Mutating a minibinder against a putative pre-16S rRNA nuclease

The target is a putative pre-16S rRNA nuclease from Bacillota: MQRKMGIDYGDKRIGIALTDALCIISSPYEVYQNKGIDDAISHIASLVKEYNVCEIAMGLPVNMDGTEGERAILHREIGEKIAIQTGVKVFYIDERLTSAEAEEILISSGVRREKRKELIDKISAQIILQTHIESKRGL

The starting design is a 65-residue minibinder: QLSEEEKKELRKKYDEYAKELKEKNPEAYESAKKTREEMEKRGMFEYKSEYGLKFYIKAFKRALQ

A model of the two together, with the target as the first chain:
């Protein structure tokens, strides 16, 4: 029984999501305070081991024109370090699509604008991970 | 904001999909339920929230395909 993990890496906070053991649904797990890259990778590695994670979906902040700027390159470097540390494959998920989906879900659910900004931090990793597992289920 | 009638309809739809998944694939249903309960205990998620039910409805629909 192996779970999948989603990561929304931010300068101040890191969103972490986990699936159930059969990868039916993603759920928010934690919003971790970012104390630096080495600490973040160590924390993620401990969770990968604790929850028997078999793969990771990491958000990739692509520029609106589809190019990868310095932030996207940094996220790939962090993801590669996570892959080396954990032995788990990291997949990169275009955040332009997940950001739009997150907003649409919250609006269609009737969530007020003030609440949407608050909830996005909590659910961004969940949306990244759900997008990843749903693309894989297209088989 | 969703009205009370809209929330009730969303919950009914969730119950219908949950019942169908439980019948057709009980292992998938129990796996999702167990993780939902774990994350609720951690205070990270309330599945009956305005967005949680929609999220589960989408996931259950895909699991039934």
């Amino acid at each position: 029984m192996q779970r999948k993990m989603g990561i929304d890496y931010g300068d101040k906070r890191i969103g972490i999501a986990l699936t159930d053991a059969l990868c039916i649904i993603s759920s928010p797990y934690e919003v971790y305070q970012n104390k630096g890259i080495d600490d973040a990778i160590s924390h993620i590695a401990s969770l990968v081991k604790e929850y028997n994670v078999c793969e990771i979906a990491m958000g990739l902040p692509v520029n609106m024109d589809g190019t990868e700027g310095e932030r996207a390159i940094l996220h790939r470097e962090i993801g590669e370090k996570i892959a080396i540390q954990t032995g788990v494959k990291v997949f990169y998920i275009d955040e332009r699509l997940t950001s739009a989906e997150a907003e649409e879900i919250l609006i269609s659910s009737g969530v007020r604008r003030e609440k949407r900004k608050e909830l996005i931090d909590k659910i961004s990793a969940q949306i990244i991970l759900q997008t990843h597992i749903e693309s894989k289920r297209g088989l | 904001q969703l009205s009370e009638e809209e929330k009730k309809e969303l919950r009914k739809k969730y119950d219908e999909y949950a019942k169908e998944l439980k019948e057709k694939n009980p292992e998938a249903y129990e796996s999702a339920k167990k993780t939902r309960e774990e994350m609720e205990k951690r205070g990270m998620f309330e599945y009956k929230s305005e967005y949680g039910l929609k999220f589960y409805i989408k996931a259950f629909k895909r699991a039934l395909q």

The binder's second helix and the following loop lie along target Asp20, Leu22, Pro28 and Tyr29. Its third helix covers target Ile25 and meets the target helices carrying Ser109, Gln126 and Glu134. All structures and binding changes here are computed, not measured. Each binder mutant is compared with the reference, the best design so far.

Does Ser31Glu/Met39Leu hurt or help binding?

Result: It is predicted to hurt. Binder Ser31 hydrogen-bonds to target Asp20 and the backbone of Ala21 and Leu22, while binder Met39 rests against target Leu18, Ser27 and Tyr29. The mutant cannot be placed reliably. Glutamate may crowd this loop and repel Asp20, but neither mutation is tested alone.

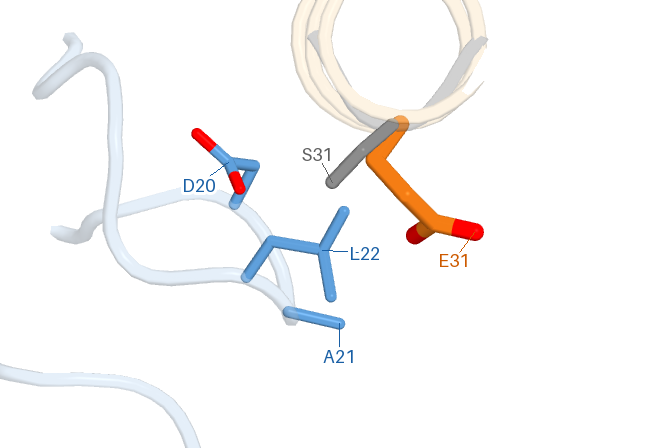
Ser31Glu beside target Asp20, Ala21 and Leu22, with the old side chain gray, the new one orange and the target's residues blue. Throughout, dashed lines are the polar contacts of just the one model drawn; a bond that most other predictions lack is treated as absent in the text.

Does Phe45Tyr compromise binding relative to the reference?

Result: No, predicted binding roughly matches it. The ring stays against target Pro28, and the added hydroxyl hydrogen-bonds to target Gln126. That bond may only repay the cost of shedding water. Phe45 stays.

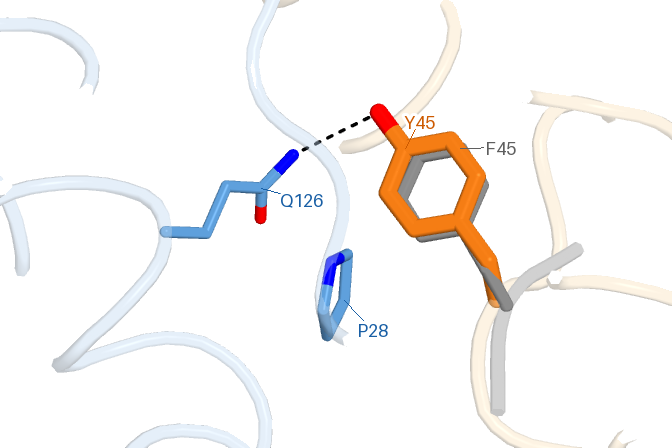
Phe45Tyr with target Pro28 and Gln126.

Does Ala32Trp/Glu50Asn strengthen or weaken the complex?

Result: It strengthens the modelled complex and becomes the reference. Binder position 32 trades target Ile24 for Ile25, while position 50 stays against target Ser109. Binder Phe60 also reaches Ile25, and binder Tyr56 gains hydrogen bonds to target Ser27 and Gln126. Better burial of the hydrophobic Ile25 is a plausible reason, though removing glutamate's charge could matter too.

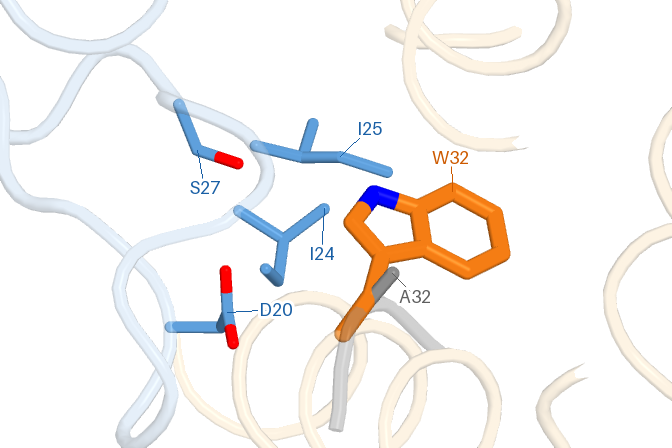
Ala32Trp with target Asp20, Ile24, Ile25 and Ser27.

Does Arg62Asn loosen or tighten the binder's grip?

Result: It tightens the predicted grip and is carried forward. Arginine forms a salt bridge with target Glu134 and a hydrogen bond to the backbone of target Leu139. Asparagine still touches both and hydrogen-bonds to Glu134. The shorter side chain may lose less freedom on binding.

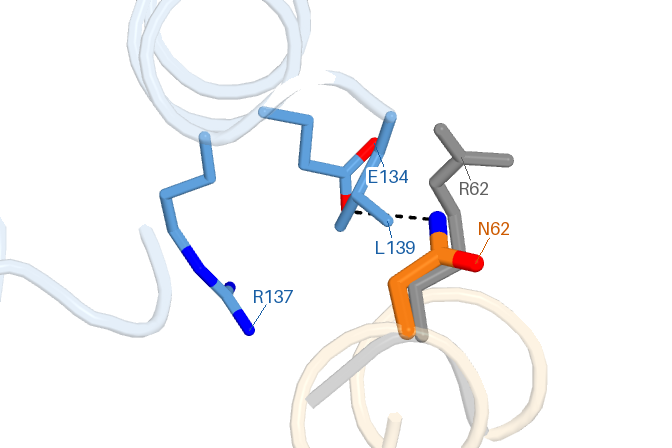
Arg62Asn with target Glu134, Arg137 and Leu139.

After Leu2Trp/Tyr56Phe, does binding go down?

Result: Yes, predicted binding drops sharply. Binder Trp2 keeps leucine's contact with target Ser109 and adds a hydrogen bond to its backbone. Binder Phe56 stays on target Ile25 but lacks the hydroxyl that bonded to target Gln126. These modest changes do not readily explain so large a loss.

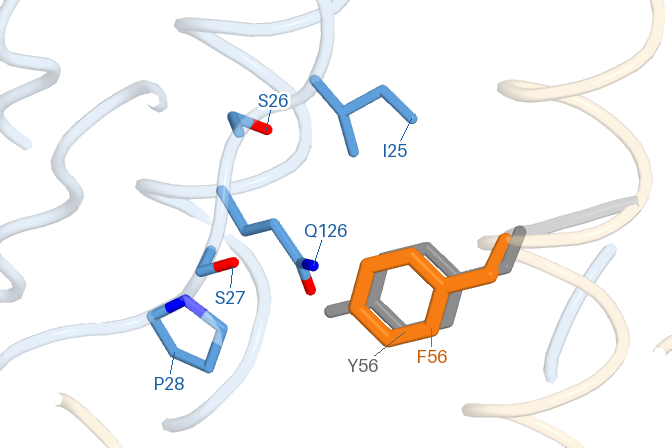
Tyr56Phe with target Ile25, Ser27 and Gln126.

Does Ser31Phe/Asn50Leu help or hurt?

Result: It is predicted to hurt badly, and no dependable binding arrangement emerges. In the reference, binder Ser31 hydrogen-bonds to the target's Asp20 loop, and binder Asn50 to the backbone of target Ser109. Hydrophobic side chains cannot replace those bonds, and phenylalanine may also be too bulky.

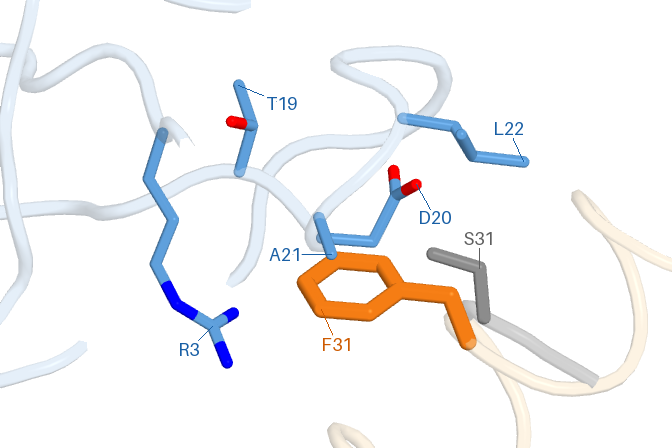
Ser31Phe, laid onto the earlier design's pose, with target Arg3, Asp20, Ala21 and Leu22.

Does Leu21Phe compromise binding?

Result: Yes, computed binding is weaker. Leu21, in the binder's first helix, only grazes target Ile25. Phenylalanine makes fuller contact, but binder Tyr56 loses its hydrogen bond to target Gln126. An extra ring may disturb the side chains already gathered there.

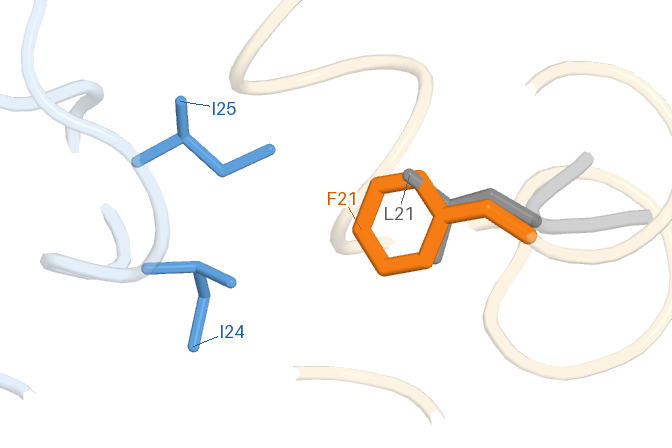
Leu21Phe with target Ile24 and Ile25.

Is the complex stronger or weaker with Leu2Ala/Ala63Leu?

Result: It is predicted to be weaker. Binder position 63 goes from skimming the target to pressing against its Ile24 and Ile25, but binder Ala2 lets go of target Ser109. Binder Asn50 and Lys54 also lose interactions with Ser109, and binder Glu38 loses its salt bridge to target Arg3. These losses appear to outweigh the new packing.

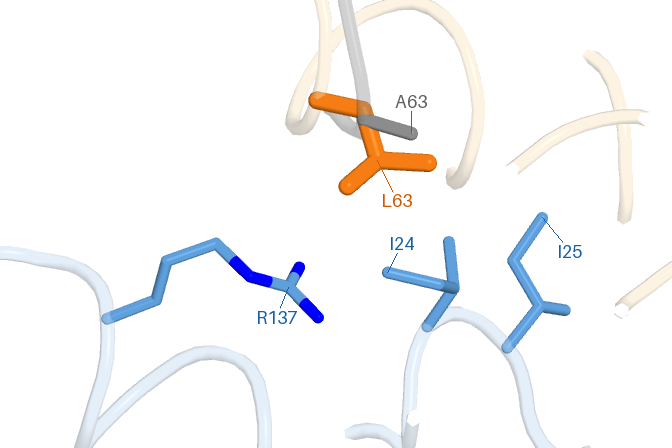
Ala63Leu with target Ile24, Ile25 and Arg137.

What does Lys54Asn/Tyr56Phe do to the grip?

Result: It strengthens the predicted grip, and both mutations join the reference. Binder Lys54 lies against target Ser108 and Ser109, whereas Asn54 hydrogen-bonds to Ser109. Binder Phe56 again keeps target Ile25 and gives up Gln126, while binder Tyr47 and Tyr51 gain packing against target Ser27 and Ile105, respectively. A short amide may suit the serine better than lysine does. Since Phe56 is tolerated here, suspicion for the earlier loss shifts toward Leu2Trp.

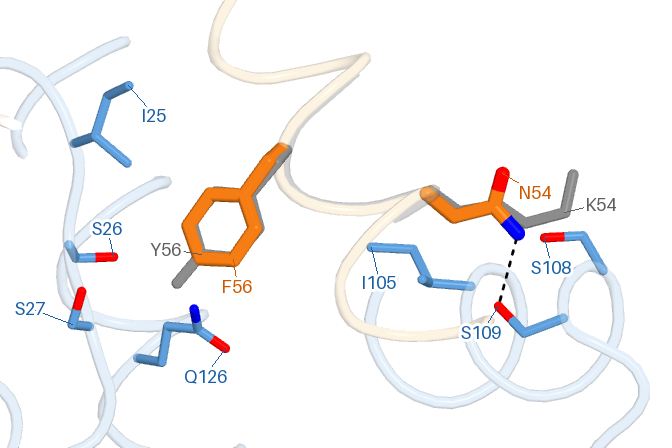
Lys54Asn/Tyr56Phe with target Ile25, Ser108, Ser109 and Gln126.

Does binding fall after Arg42Leu/Phe45Leu?

Result: Yes, it is predicted to fall steeply. Binder Arg42 packs against and hydrogen-bonds to target Tyr29, and binder Phe45 covers target Pro28. The mutant finds no convincing position, perhaps because leucine offers neither arginine's hydrogen bonds nor a flat face for proline.

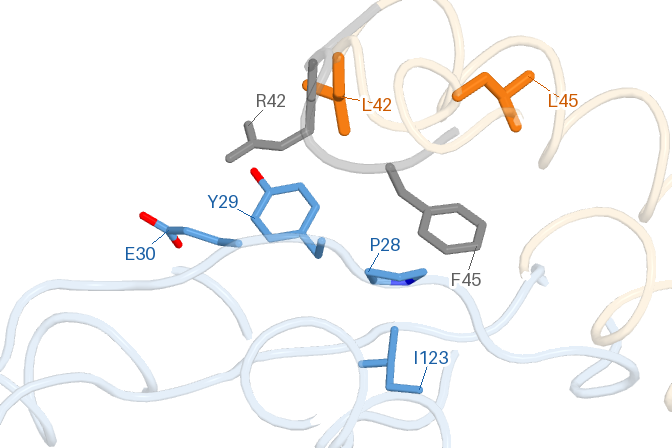
Arg42Leu/Phe45Leu with target Pro28, Tyr29, Glu30 and Ile123.

Does Phe55Leu hurt or help binding?

Result: It greatly hurts predicted binding. The binder's ring spans target Gln126, Ile127 and Gln130, while leucine contacts Ile105, Ile123 and Gln126. Binder Arg42 shifts its bonding, and binder Met44 leaves target Pro28 and Lys122. Hydrophobicity alone seems insufficient, and the ring's shape may keep the wider interface aligned.

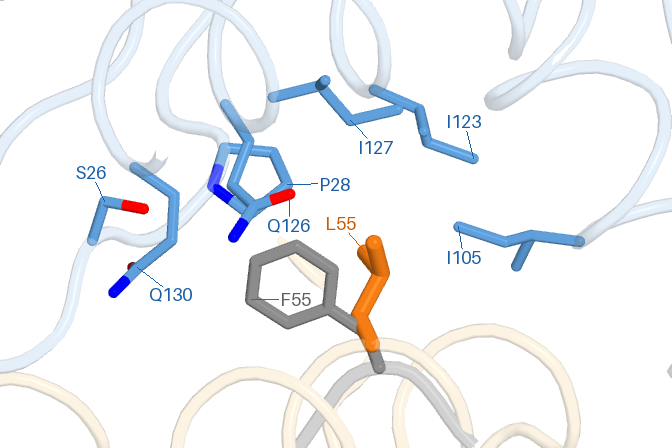
Phe55Leu with target Ile105, Ile123, Gln126, Ile127 and Gln130.

Is binding compromised by Ala28Arg/Ala63Leu?

Result: Yes, severely, in the prediction. Both binder alanines sit at the edge of contact with target Ile24, and the mutant's placement is uncertain. Larger side chains may not fit these gaps, though the blame cannot be divided.

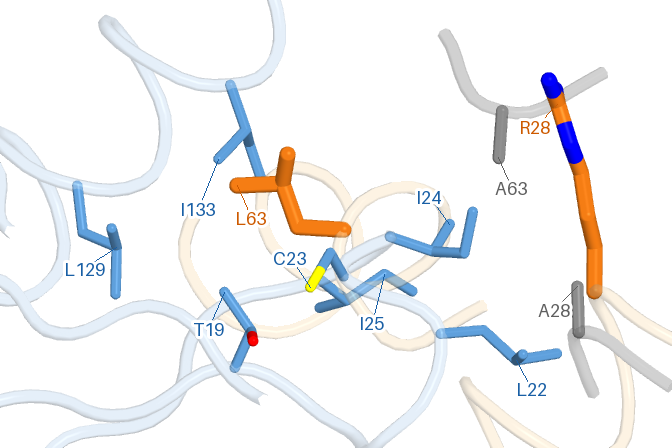
Ala28Arg/Ala63Leu, laid onto the earlier design's pose, with target Leu22, Cys23, Ile24 and Ile25.

Does Leu2Gln strengthen or weaken the complex?

Result: It greatly weakens the modelled complex. Glutamine fails to hold leucine's contact with target Ser109, and binder Tyr47 loses its packing against target Ser27. With the tryptophan and alanine mutants, this suggests that both size and hydrophobicity matter at binder position 2.

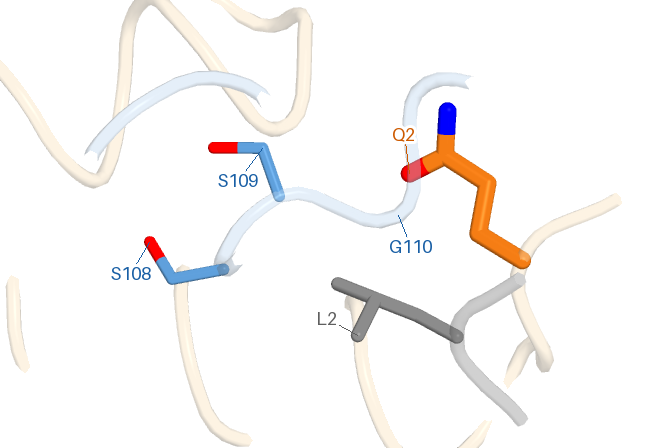
Leu2Gln with target Ser108, Ser109 and Gly110.

Is the grip looser or tighter with Tyr17Ala/Arg36Gln?

Result: It is expected to be looser. Neither original binder residue touches the target consistently. Binder Gln36 gains a hydrogen bond to target Ser27, but binder Arg42 loses its bond to the backbone of target Tyr29, and binder Met44 slips off target Pro28 and Lys122. Removing the large tyrosine may unsettle the binder's own fold.

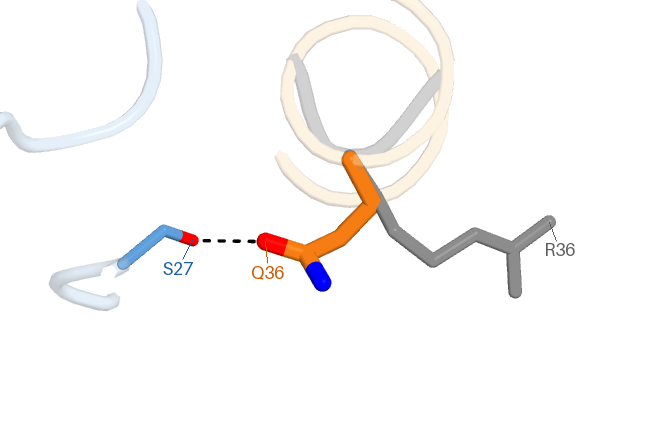
Arg36Gln with target Ser27.

After Tyr17Ala/Met44Ile, does binding decline?

Result: Yes, computed binding declines. Binder Met44 stretches across target Pro28, Tyr29, Glu30 and Lys122, whereas the shorter, branched isoleucine reaches only Tyr29. Binder Arg42 also leaves Tyr29 for target Glu50 and Tyr51. Lost reach is a plausible cause, but Tyr17Ala may contribute from outside the interface.

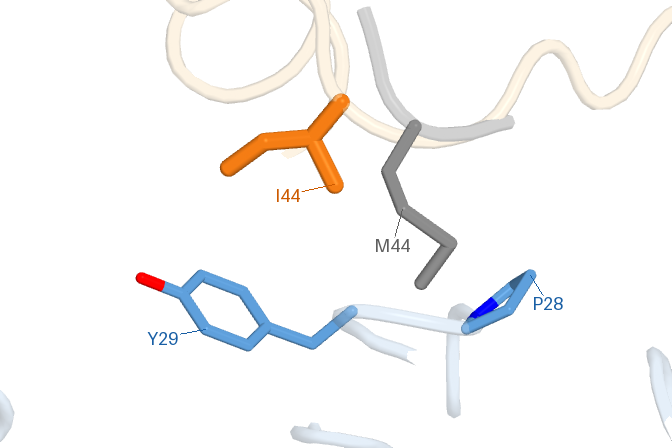
Met44Ile, with the old binder laid onto the new pose, beside target Pro28 and Tyr29.

Does Arg36Gln alone help or hurt?

Result: Neither, as predicted binding is about the same, and the reference stays. Neither side chain makes a lasting target contact here. This points to Tyr17Ala as the likely liability when the two are paired.

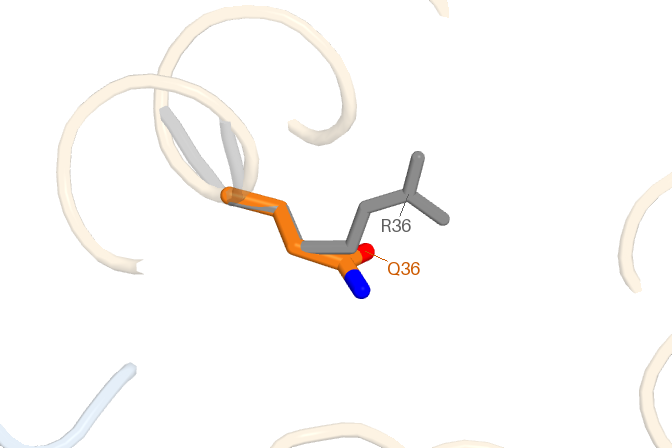
Arg36Gln, with no target residue close enough to be drawn.

Does Tyr47Thr/Phe55Lys compromise binding?

Result: Yes, predicted binding is far weaker, with no trustworthy placement on the target. Binder Tyr47 touches and hydrogen-bonds to target Ser27, which threonine may not reach. Lysine puts a charge where binder Phe55 covers target Ile127. The loss fits a need for that ring, though either mutation could contribute.

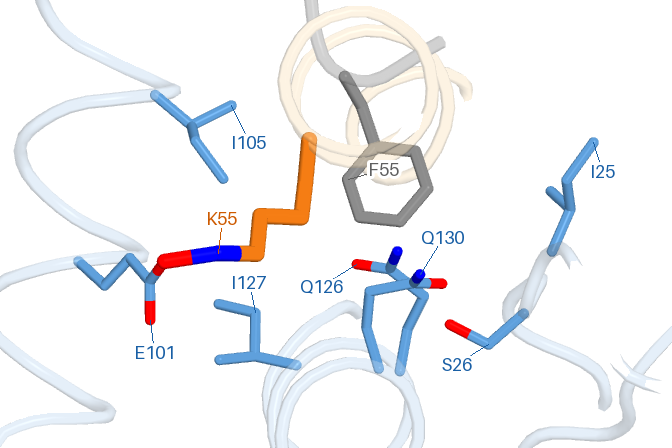
Phe55Lys with target Ile105, Gln126, Ile127 and Gln130.

The best design carries Ala32Trp/Glu50Asn/Lys54Asn/Tyr56Phe/Arg62Asn and is predicted to bind far better than the start, with a confidently modelled interface: QLSEEEKKELRKKYDEYAKELKEKNPEAYESWKKTREEMEKRGMFEYKSNYGLNFFIKAFKNALQ

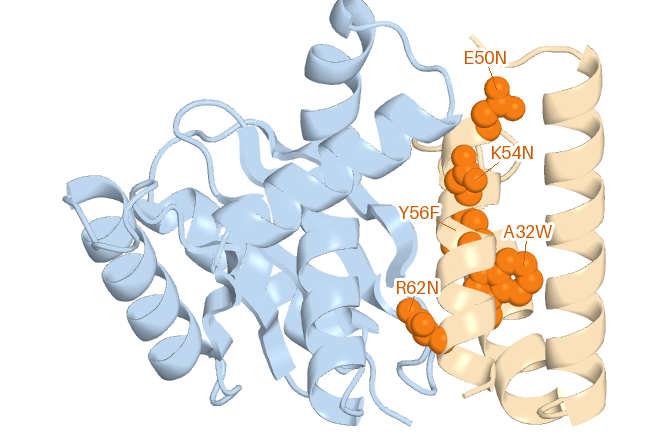
The final complex, with the target pale blue, the binder pale orange and side chains that differ from the start as orange spheres.

Against this target, the predictions favor an aromatic centre with short polar side chains around it. Binder Trp32, Phe56 and Phe60 gather on target Ile25, and binder Phe55 lies across the helix bearing target Ile127. Asparagine suits binder position 62, facing target Glu134. It also appears to suit binder positions 50 and 54, facing target Ser109, although those gains come from paired mutations.

Single mutations make the clearest case for keeping binder Phe55 and Leu2. Paired ones suggest keeping a small hydrogen-bonding residue at binder position 31, against the target's Asp20 loop, and binder Arg42, Met44 and an aromatic residue at 45 along target Pro28 and Tyr29. The predictions disfavor extra bulk at binder position 21, probably also at 28, 31 and 63, and the removal of binder Tyr17. They also discourage adding a new contact at the expense of those already in place.